# Side chains at the interface of a MazG minibinder

A phenylalanine near the end of a helix, just beyond a run of glutamates, was the most distinctive residue of this site. It belonged to the target, the NTP pyrophosphohydrolase MazG putative catalytic core domain-containing protein from Nostocales, and facing it was a minibinder of 76 residues. Every structure and every effect on binding described here was computed, not measured.

Target sequence: MSPIEILREFNSCYQKIQAIAQDENWLLLIANKKIDPEAATHLGDVLHYLAEAMGCVEEIVEVKFNQESKS

Starting binder: SIPLSAADRAAVENIQKAIAQFYEEQAKKLEGDKEKAIILFRKMREFRRLAREADGDNVDEILKKLDKIYNEVAAL

Modelled complex:
């Protein structure tokens, strides 16, 4: 996969995980204490680190595009 | 810092969802416009940083900034 394709795949994953975090049944599992409340914290951490990885790849692509524009 | 209220958390989450949709659409255009791609990436990193910093003390100011970035991304 190219860096752009990697970013598109990361964004797709981010949207899916975010949709799970907002899902009615997920929220009920948390609210009704059917799962460890740390599960919600872990899902938030997944989104945070995914966003960090996306930022890192975006910086690499930005540098490449700036170099190509100077050529 | 003060945790976000449920309403304020929902507001931040809704704009995050909306901007991810525009990111998907703009990523398809980026193959033809490297300058817009750079602008998009800088705006997205700033957006993500602001969304992470939101708390009960700053949420009103943060939401204004997030809304501004969302409109800028949508206009690319």
């Amino acid at each position: 996969m190219s860096p752009i394709e990697i970013l598109r795949e990361f964004n797709s994953c981010y949207q899916k995980i975010q949709a799970i975090a907002q899902d009615e049944n997920w929220l009920l599992l948390i609210a009704n204490k059917k799962i460890d409340p740390e599960a919600a914290t872990h899902l938030g951490d997944v989104l945070h680190y995914l966003a960090e990885a996306m930022g890192c790849v975006e910086e690499i692509v930005e540098v490449k595009f700036n170099q190509e524009s100077k050529s | 810092s003060i945790p976000l209220s449920a309403a304020d958390r929902a507001a931040v989450e809704n704009i995050q969802k909306a901007i991810a949709q525009f990111y998907e659409e703009q990523a398809k255009k980026l193959e033809g416009d490297k300058e817009k791609a750079i602008i998009l990436f800088r705006k997205m990193r700033e957006f993500r940083r602001l969304a992470r910093e939101a708390d009960g003390d700053n949420v009103d100011e943060i939401l204004k900034k997030l809304d501004k970035i969302y409109n800028e991304v949508a206009a690319l």

The binder's first helix lay against the target's Asn11 and Gln15 and reached across to Met54 and Glu58. Its second helix followed the target from His48 to Glu68, passing the glutamates and that phenylalanine, Phe65. All edits were made in the binder, and each mutant was compared with the reference, meaning the best design up to that point.

## 1. Arg45→His

Computed binding went down sharply with Arg45→His. From the second helix, the arginine had rested on the target's Gly55 and formed salt bridges with Glu58, Glu59 and Glu62. Histidine, shorter and mostly uncharged, probably could not serve that acidic cluster, although the mutant could not be placed reliably.

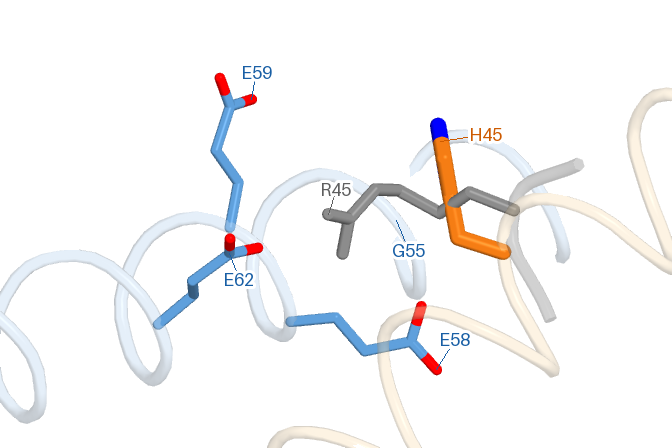
Arg45→His, with the old side chain in gray, the new one in orange, and target Gly55, Glu58, Glu59 and Glu62 in blue. In every panel, a dashed line is a polar contact in that particular model; the description keeps to bonds found in a majority of the models.

## 2. Met44→Tyr

The Met44→Tyr mutant was far less likely to bind, by the model. This second-helix methionine had only grazed the target's Glu58, and no dependable complex emerged with tyrosine. The contacts did not explain the loss; perhaps a rigid ring lacked room where a flexible chain had fitted.

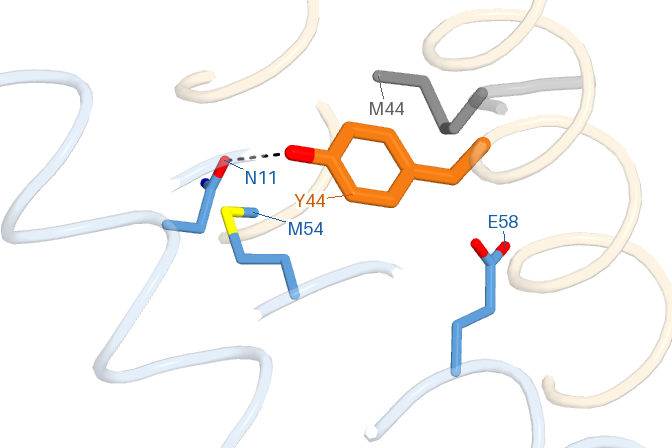
Met44→Tyr beside target Asn11, Met54 and Glu58.

## 3. Tyr23→Met

Tyr23→Met, in the first helix, came out behind in the prediction. Tyrosine had lain against the target's Asn11, Met54 and Glu58, spanning two helices and hydrogen bonding to the glutamate. The mutant's position was uncertain, but methionine offered neither a broad ring nor a hydroxyl, and either absence may have mattered.

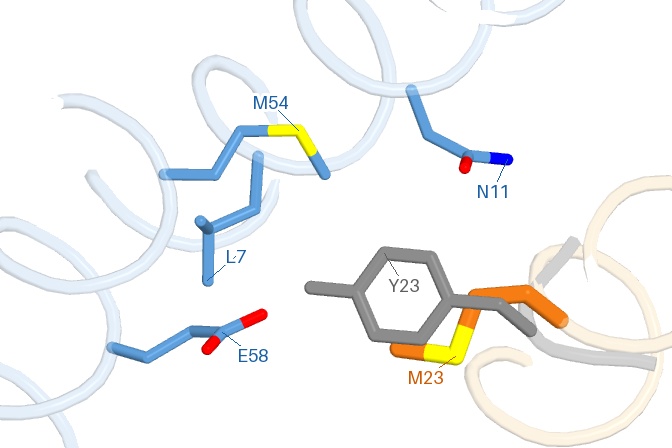
Tyr23→Met laid onto the earlier design's pose, with target Leu7, Asn11, Met54 and Glu58.

## 4. Arg45→Tyr

Arg45→Tyr was predicted to be strongly deleterious. Where arginine had paired with the target's Glu58, Glu59 and Glu62, tyrosine gave no trustworthy arrangement. Taken with the histidine mutant, this suggested that bulk and hydrogen bonding were poor substitutes for a positive charge on a long, flexible arm.

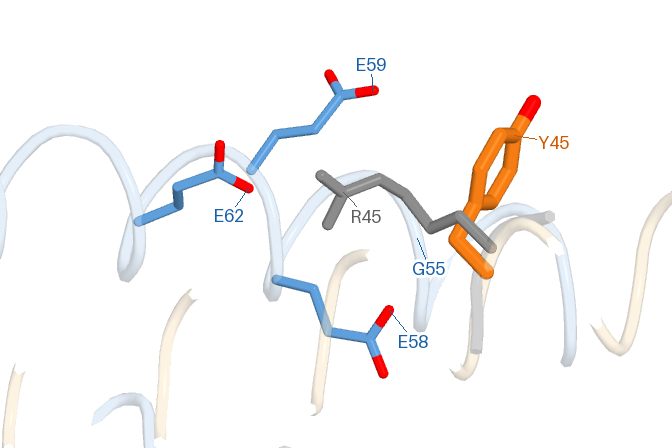
Arg45→Tyr superposed on the earlier pose, near target Gly55, Glu58, Glu59 and Glu62.

## 5. Tyr23→Leu

With Tyr23→Leu, the design was predicted to bind far worse, and its placement became doubtful. Leucine could not reproduce tyrosine's hydrogen bond to the target's Glu58, and presumably covered less of Asn11 and Met54. As with methionine, being hydrophobic seemed insufficient at this partly polar spot.

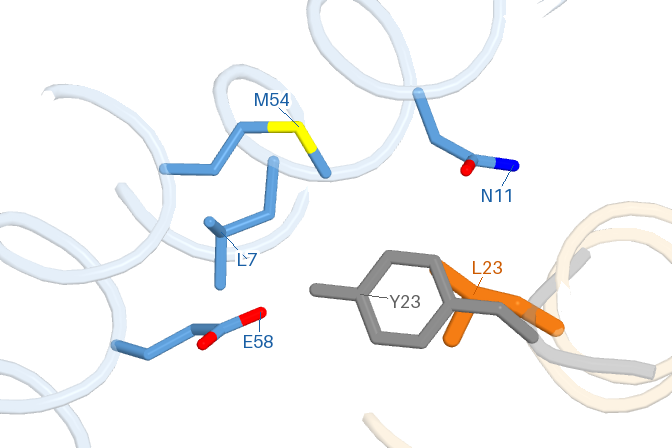
Tyr23→Leu overlaid on the earlier pose, among target Leu7, Asn11, Met54 and Glu58.

## 6. Ala20→Ser

Ala20→Ser was predicted to be neutral. This first-helix position kept its backbone hydrogen bond to the target's Asn11 and its packing against Gln15, while the binder's Glu13 gained a hydrogen bond to target Gln22. Serine was apparently small enough to fit, but it brought no clear advantage, and the starting design remained the reference.

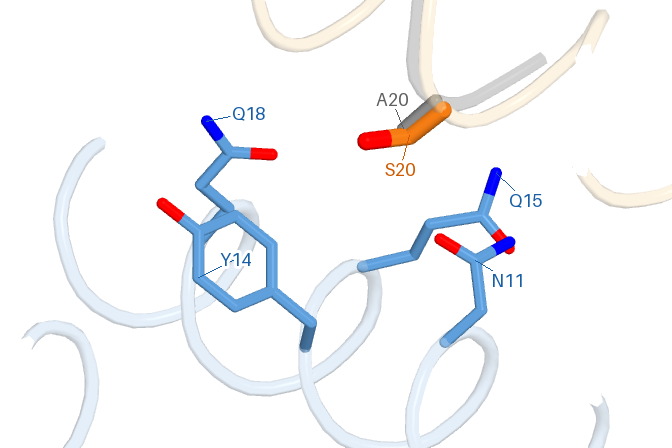
Ala20→Ser with target Asn11, Tyr14, Gln15 and Gln18.

## 7. Ile38→Thr

The prediction put Ile38→Thr far behind. In the second helix, isoleucine had nestled against the target's Glu62 and Phe65; with threonine, the model settled on no convincing complex. Threonine kept the branched shape but was smaller and more polar, which probably made it a poor neighbor for the aromatic ring.

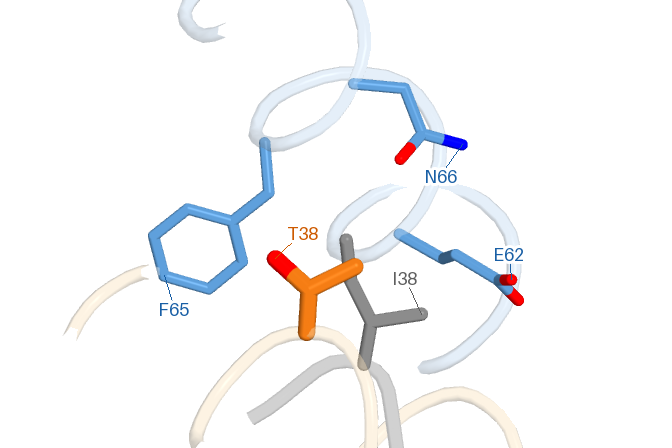
Ile38→Thr facing target Glu62, Phe65 and Asn66.

## 8. Lys34→Phe

By the model, Lys34→Phe made the design less likely to bind. This second-helix lysine had laid its chain along the target's Phe65 and offered its charged tip to Glu68. Phenylalanine might in principle have met the ring, but could not form the salt bridge. That was a plausible cause, though the mutant's geometry stayed unresolved.

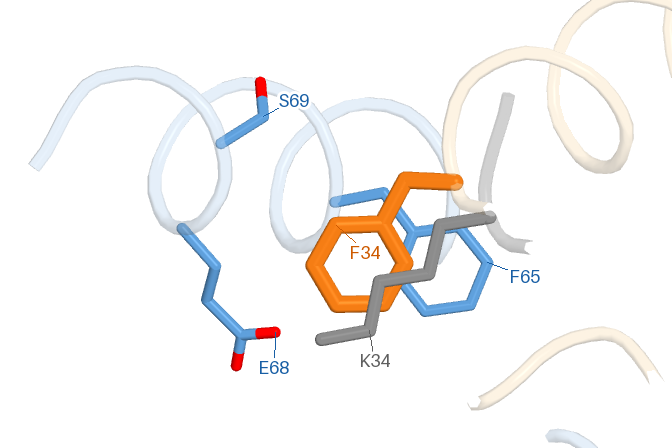
Lys34→Phe alongside target Phe65, Glu68 and Ser69.

## 9. Ala37→Leu

Computed binding went up sharply with Ala37→Leu. Alanine had already touched the target's Phe65 from the second helix, and leucine kept that partner, probably burying more of the ring under its larger nonpolar surface.

Elsewhere, the binder's Glu24 gained a hydrogen bond to target Gln15, and binder Phe41 took up packing against target Glu62 as binder Arg42 gave it up. Those adjustments may also have contributed. This mutant became the reference, and Leu37 was carried forward.

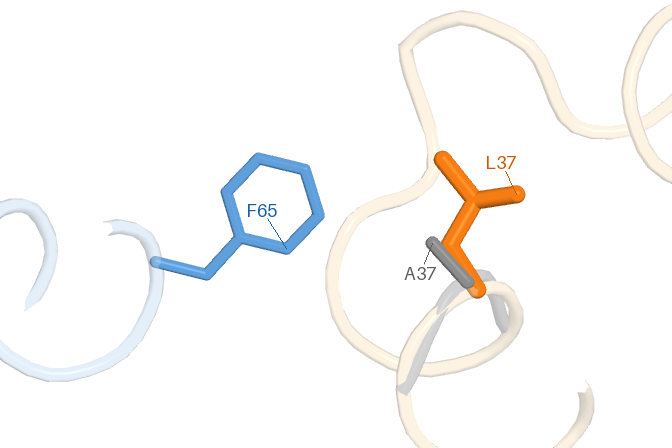
Ala37→Leu next to target Phe65.

## 10. Glu24→Asp

Against the new reference, Glu24→Asp was predicted to bind much worse. Glutamate had reached from the first helix to hydrogen bond with the target's Gln15, whereas the aspartate mutant had no reliable placement. Since the charge was unchanged, the likely difficulty was a side chain one carbon shorter.

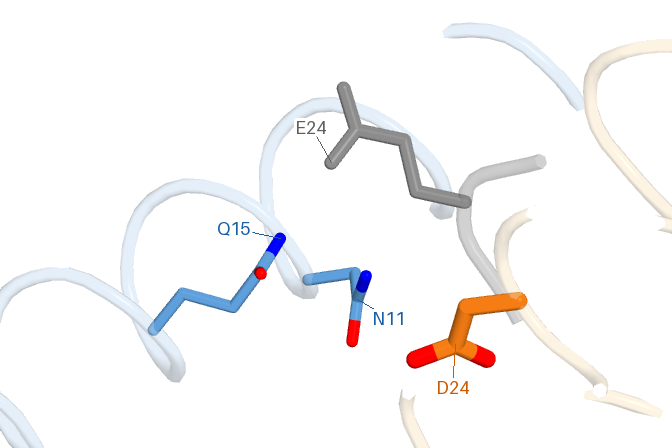
Glu24→Asp set onto the earlier pose, with target Asn11 and Gln15.

## 11. Ala20→Val

Ala20→Val came out behind the reference in the prediction. Valine preserved the backbone hydrogen bond to the target's Asn11 and the contact with Gln15, and also reached Tyr14; binder Arg45 added packing against target Glu58. These gains did not account for the result. Because serine had been tolerated, valine's branched bulk may have crowded a close approach between helices.

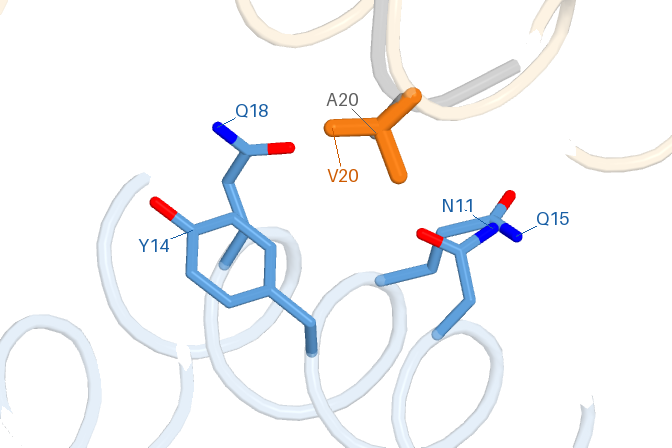
Ala20→Val among target Asn11, Tyr14, Gln15 and Gln18.

## 12. Arg42→Val

The Arg42→Val edit was predicted to be deleterious. In the reference, this second-helix arginine formed a salt bridge with the target's Glu62, which valine scarcely reached. Losing both length and charge beside an acidic surface was the simplest reading.

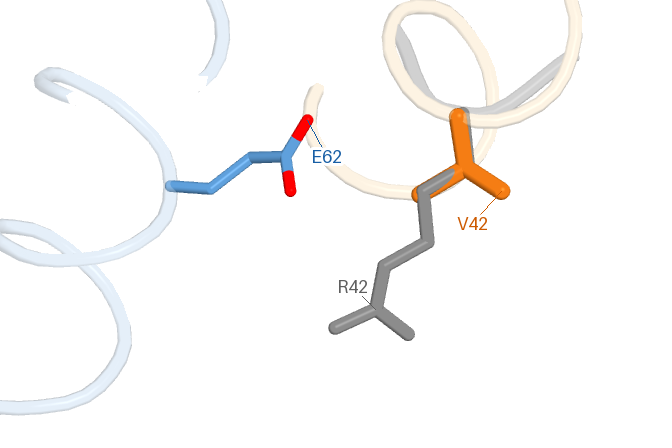
Arg42→Val opposite target Glu62.

## 13. Ala27→Leu

With Ala27→Leu, the design was predicted to bind better. Alanine, in the first helix, had only brushed the target's Arg8, while leucine settled against both Leu7 and Arg8. It seemed to fill an unused space, where a target leucine and the hydrocarbon stem of an arginine could suit a nonpolar partner.

Packing against target Glu62 also passed back from the binder's Phe41 to its Arg42. The design carrying Leu27 and Leu37 became the reference.

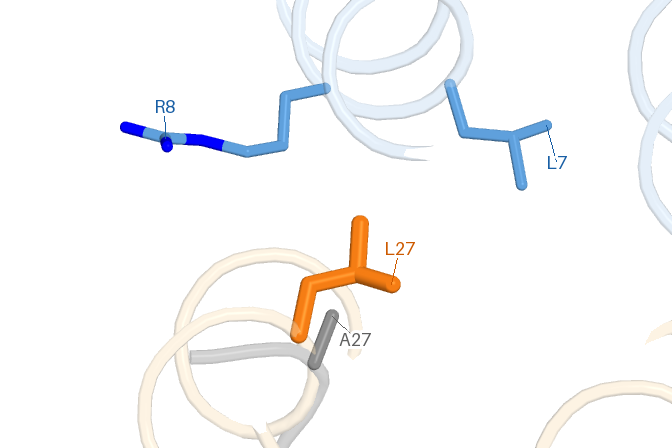
Ala27→Leu beside target Leu7 and Arg8.

## 14. Lys28→Arg

Lys28→Arg left computed binding essentially unchanged. Both side chains made only glancing contact with the target's Arg8, although the neighboring binder Leu27 gained a backbone hydrogen bond to it. Exchanging one positive residue for another at this fringe of the first helix apparently mattered little, and lysine stayed.

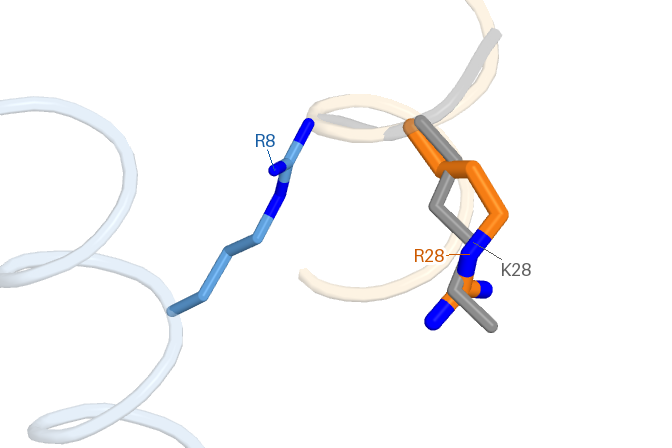
Lys28→Arg near target Arg8.

## 15. Arg48→Met

The model rated Arg48→Met much less likely to bind. From the second helix, arginine had stretched over the target's Ala51 and Met54 and formed a salt bridge with Glu58. No firm structure emerged for the mutant complex. Methionine could mimic the nonpolar stem but not the charged head, so the salt bridge was probably the important loss.

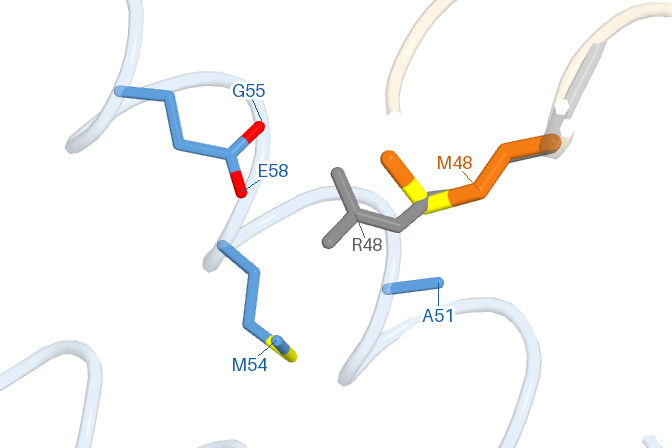
Arg48→Met laid onto the earlier pose, with target Ala51, Met54, Gly55 and Glu58.

## 16. Leu37→Asp

Leu37→Asp fell far behind in the prediction. Leucine had leaned on the target's Phe65, and with aspartate the binder could no longer be positioned with confidence. A short, charged group was likely costly to bury against the ring, and nearby target glutamates may have repelled it. Alanine, leucine and aspartate together pointed to a preference for ample nonpolar surface here.

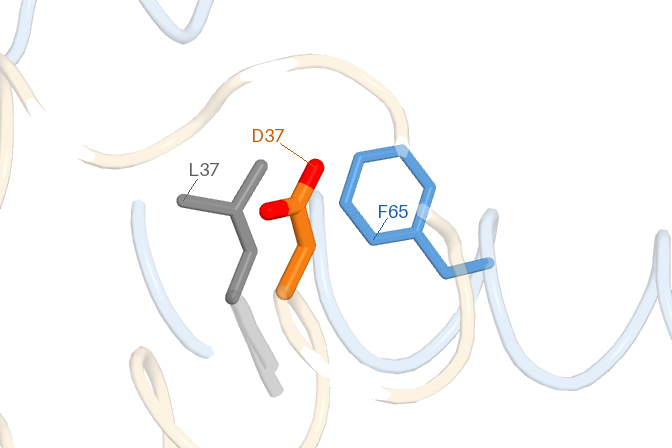
Leu37→Asp superposed on the earlier pose, beside target Phe65.

## 17. Phe41→His

Computed binding went down with Phe41→His. The second-helix phenylalanine had bridged two target helices, touching Ile4 and Leu7 on one and Glu58 and Val61 on the other. Histidine retained only the Glu58 and Val61 side. Meanwhile, binder Tyr23 lost target Met54, and binder Ala20 gained target Tyr14. The smaller, more polar ring appeared to fill this largely hydrophobic patch less well.

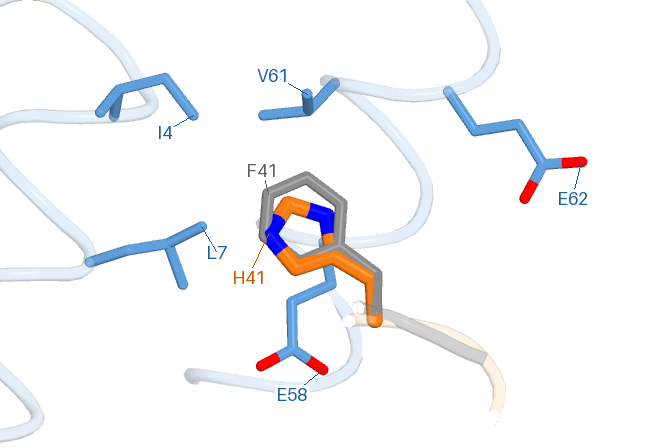
Phe41→His among target Ile4, Leu7, Glu58, Val61 and Glu62.

## 18. Leu27→Glu

Leu27→Glu was predicted to be highly deleterious. Glutamate stayed against the target's Arg8 and even formed a salt bridge with it, but lost Leu7, and the binder shifted.

In that shift, backbone hydrogen bonds from binder Gln16 to target Gln18 and from binder Ala20 to target Asn11 disappeared, as did binder Tyr23's contact with target Met54. The binder's Gln16 and Lys17 now met target Gln22, and its Glu35 met target Phe65. The new charge pair seemingly could not repay the disturbed fit.

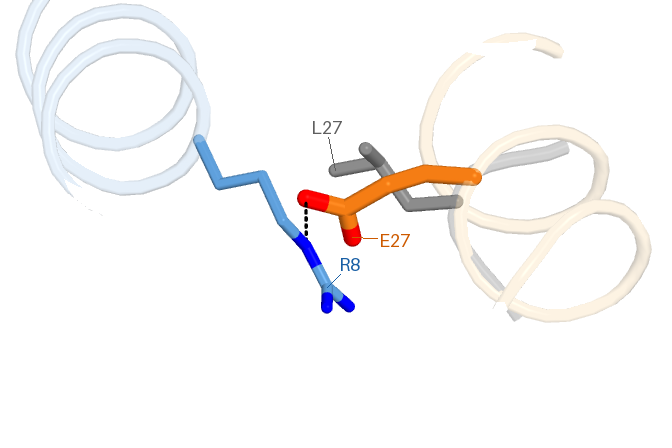
Leu27→Glu at target Arg8, with the old binder laid onto the new pose.

## 19. Leu27→Ile

Leu27→Ile came out about level in the prediction. Isoleucine touched the target's Arg8 but no longer Leu7, and binder Arg42 lost its packing against target Glu62. The binder's Glu24 gained a salt bridge to Arg8, while its Lys28 pressed against the same arginine, bringing like charges close. Gains and losses may have canceled, and leucine was retained.

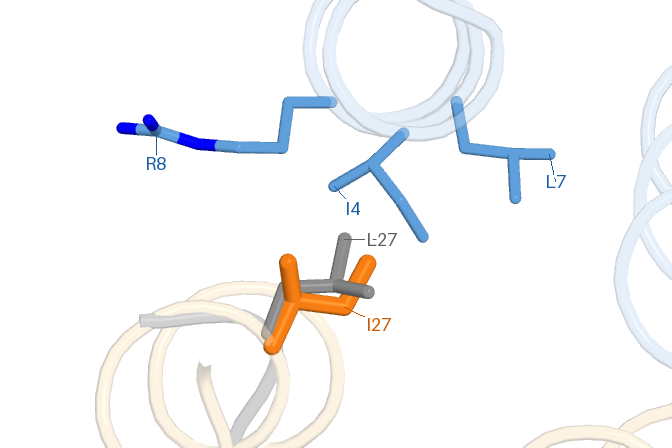
Leu27→Ile with target Ile4, Leu7 and Arg8.

## The design and its target

The best design overall carried Ala27→Leu + Ala37→Leu. It had a confidently modelled interface and was predicted to bind far better than the start.

Final binder: SIPLSAADRAAVENIQKAIAQFYEEQLKKLEGDKEKLIILFRKMREFRRLAREADGDNVDEILKKLDKIYNEVAAL

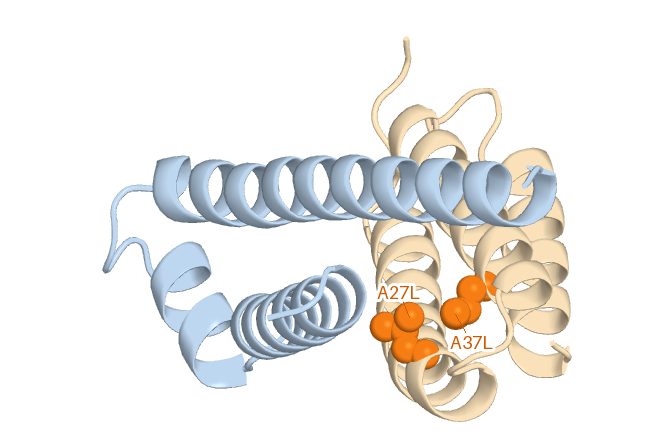
The whole final complex, with the target pale blue, the binder pale orange, and the side chains from Ala27→Leu + Ala37→Leu as orange spheres.

The predictions favored a binder with nonpolar side chains on the target's exposed hydrophobic patches: Leu37 and Ile38 around target Phe65, Phe41 across target Ile4, Leu7 and Val61, and leucine or isoleucine at position 27 beside target Arg8. Along the acidic stretch they favored long, positive side chains, with binder Arg42, Arg45 and Arg48 facing target Glu58, Glu59 and Glu62, and binder Lys34 reaching target Glu68. On the binder's first helix, they preferred a small residue at 20, tyrosine at 23 and the full reach of glutamate at 24.

The changes to avoid, by the model, were removing those positive charges, putting polar or acidic groups on the nonpolar patches, trimming the hydrogen-bonding side chains at 23 and 24, and introducing valine at 20 or tyrosine at 44.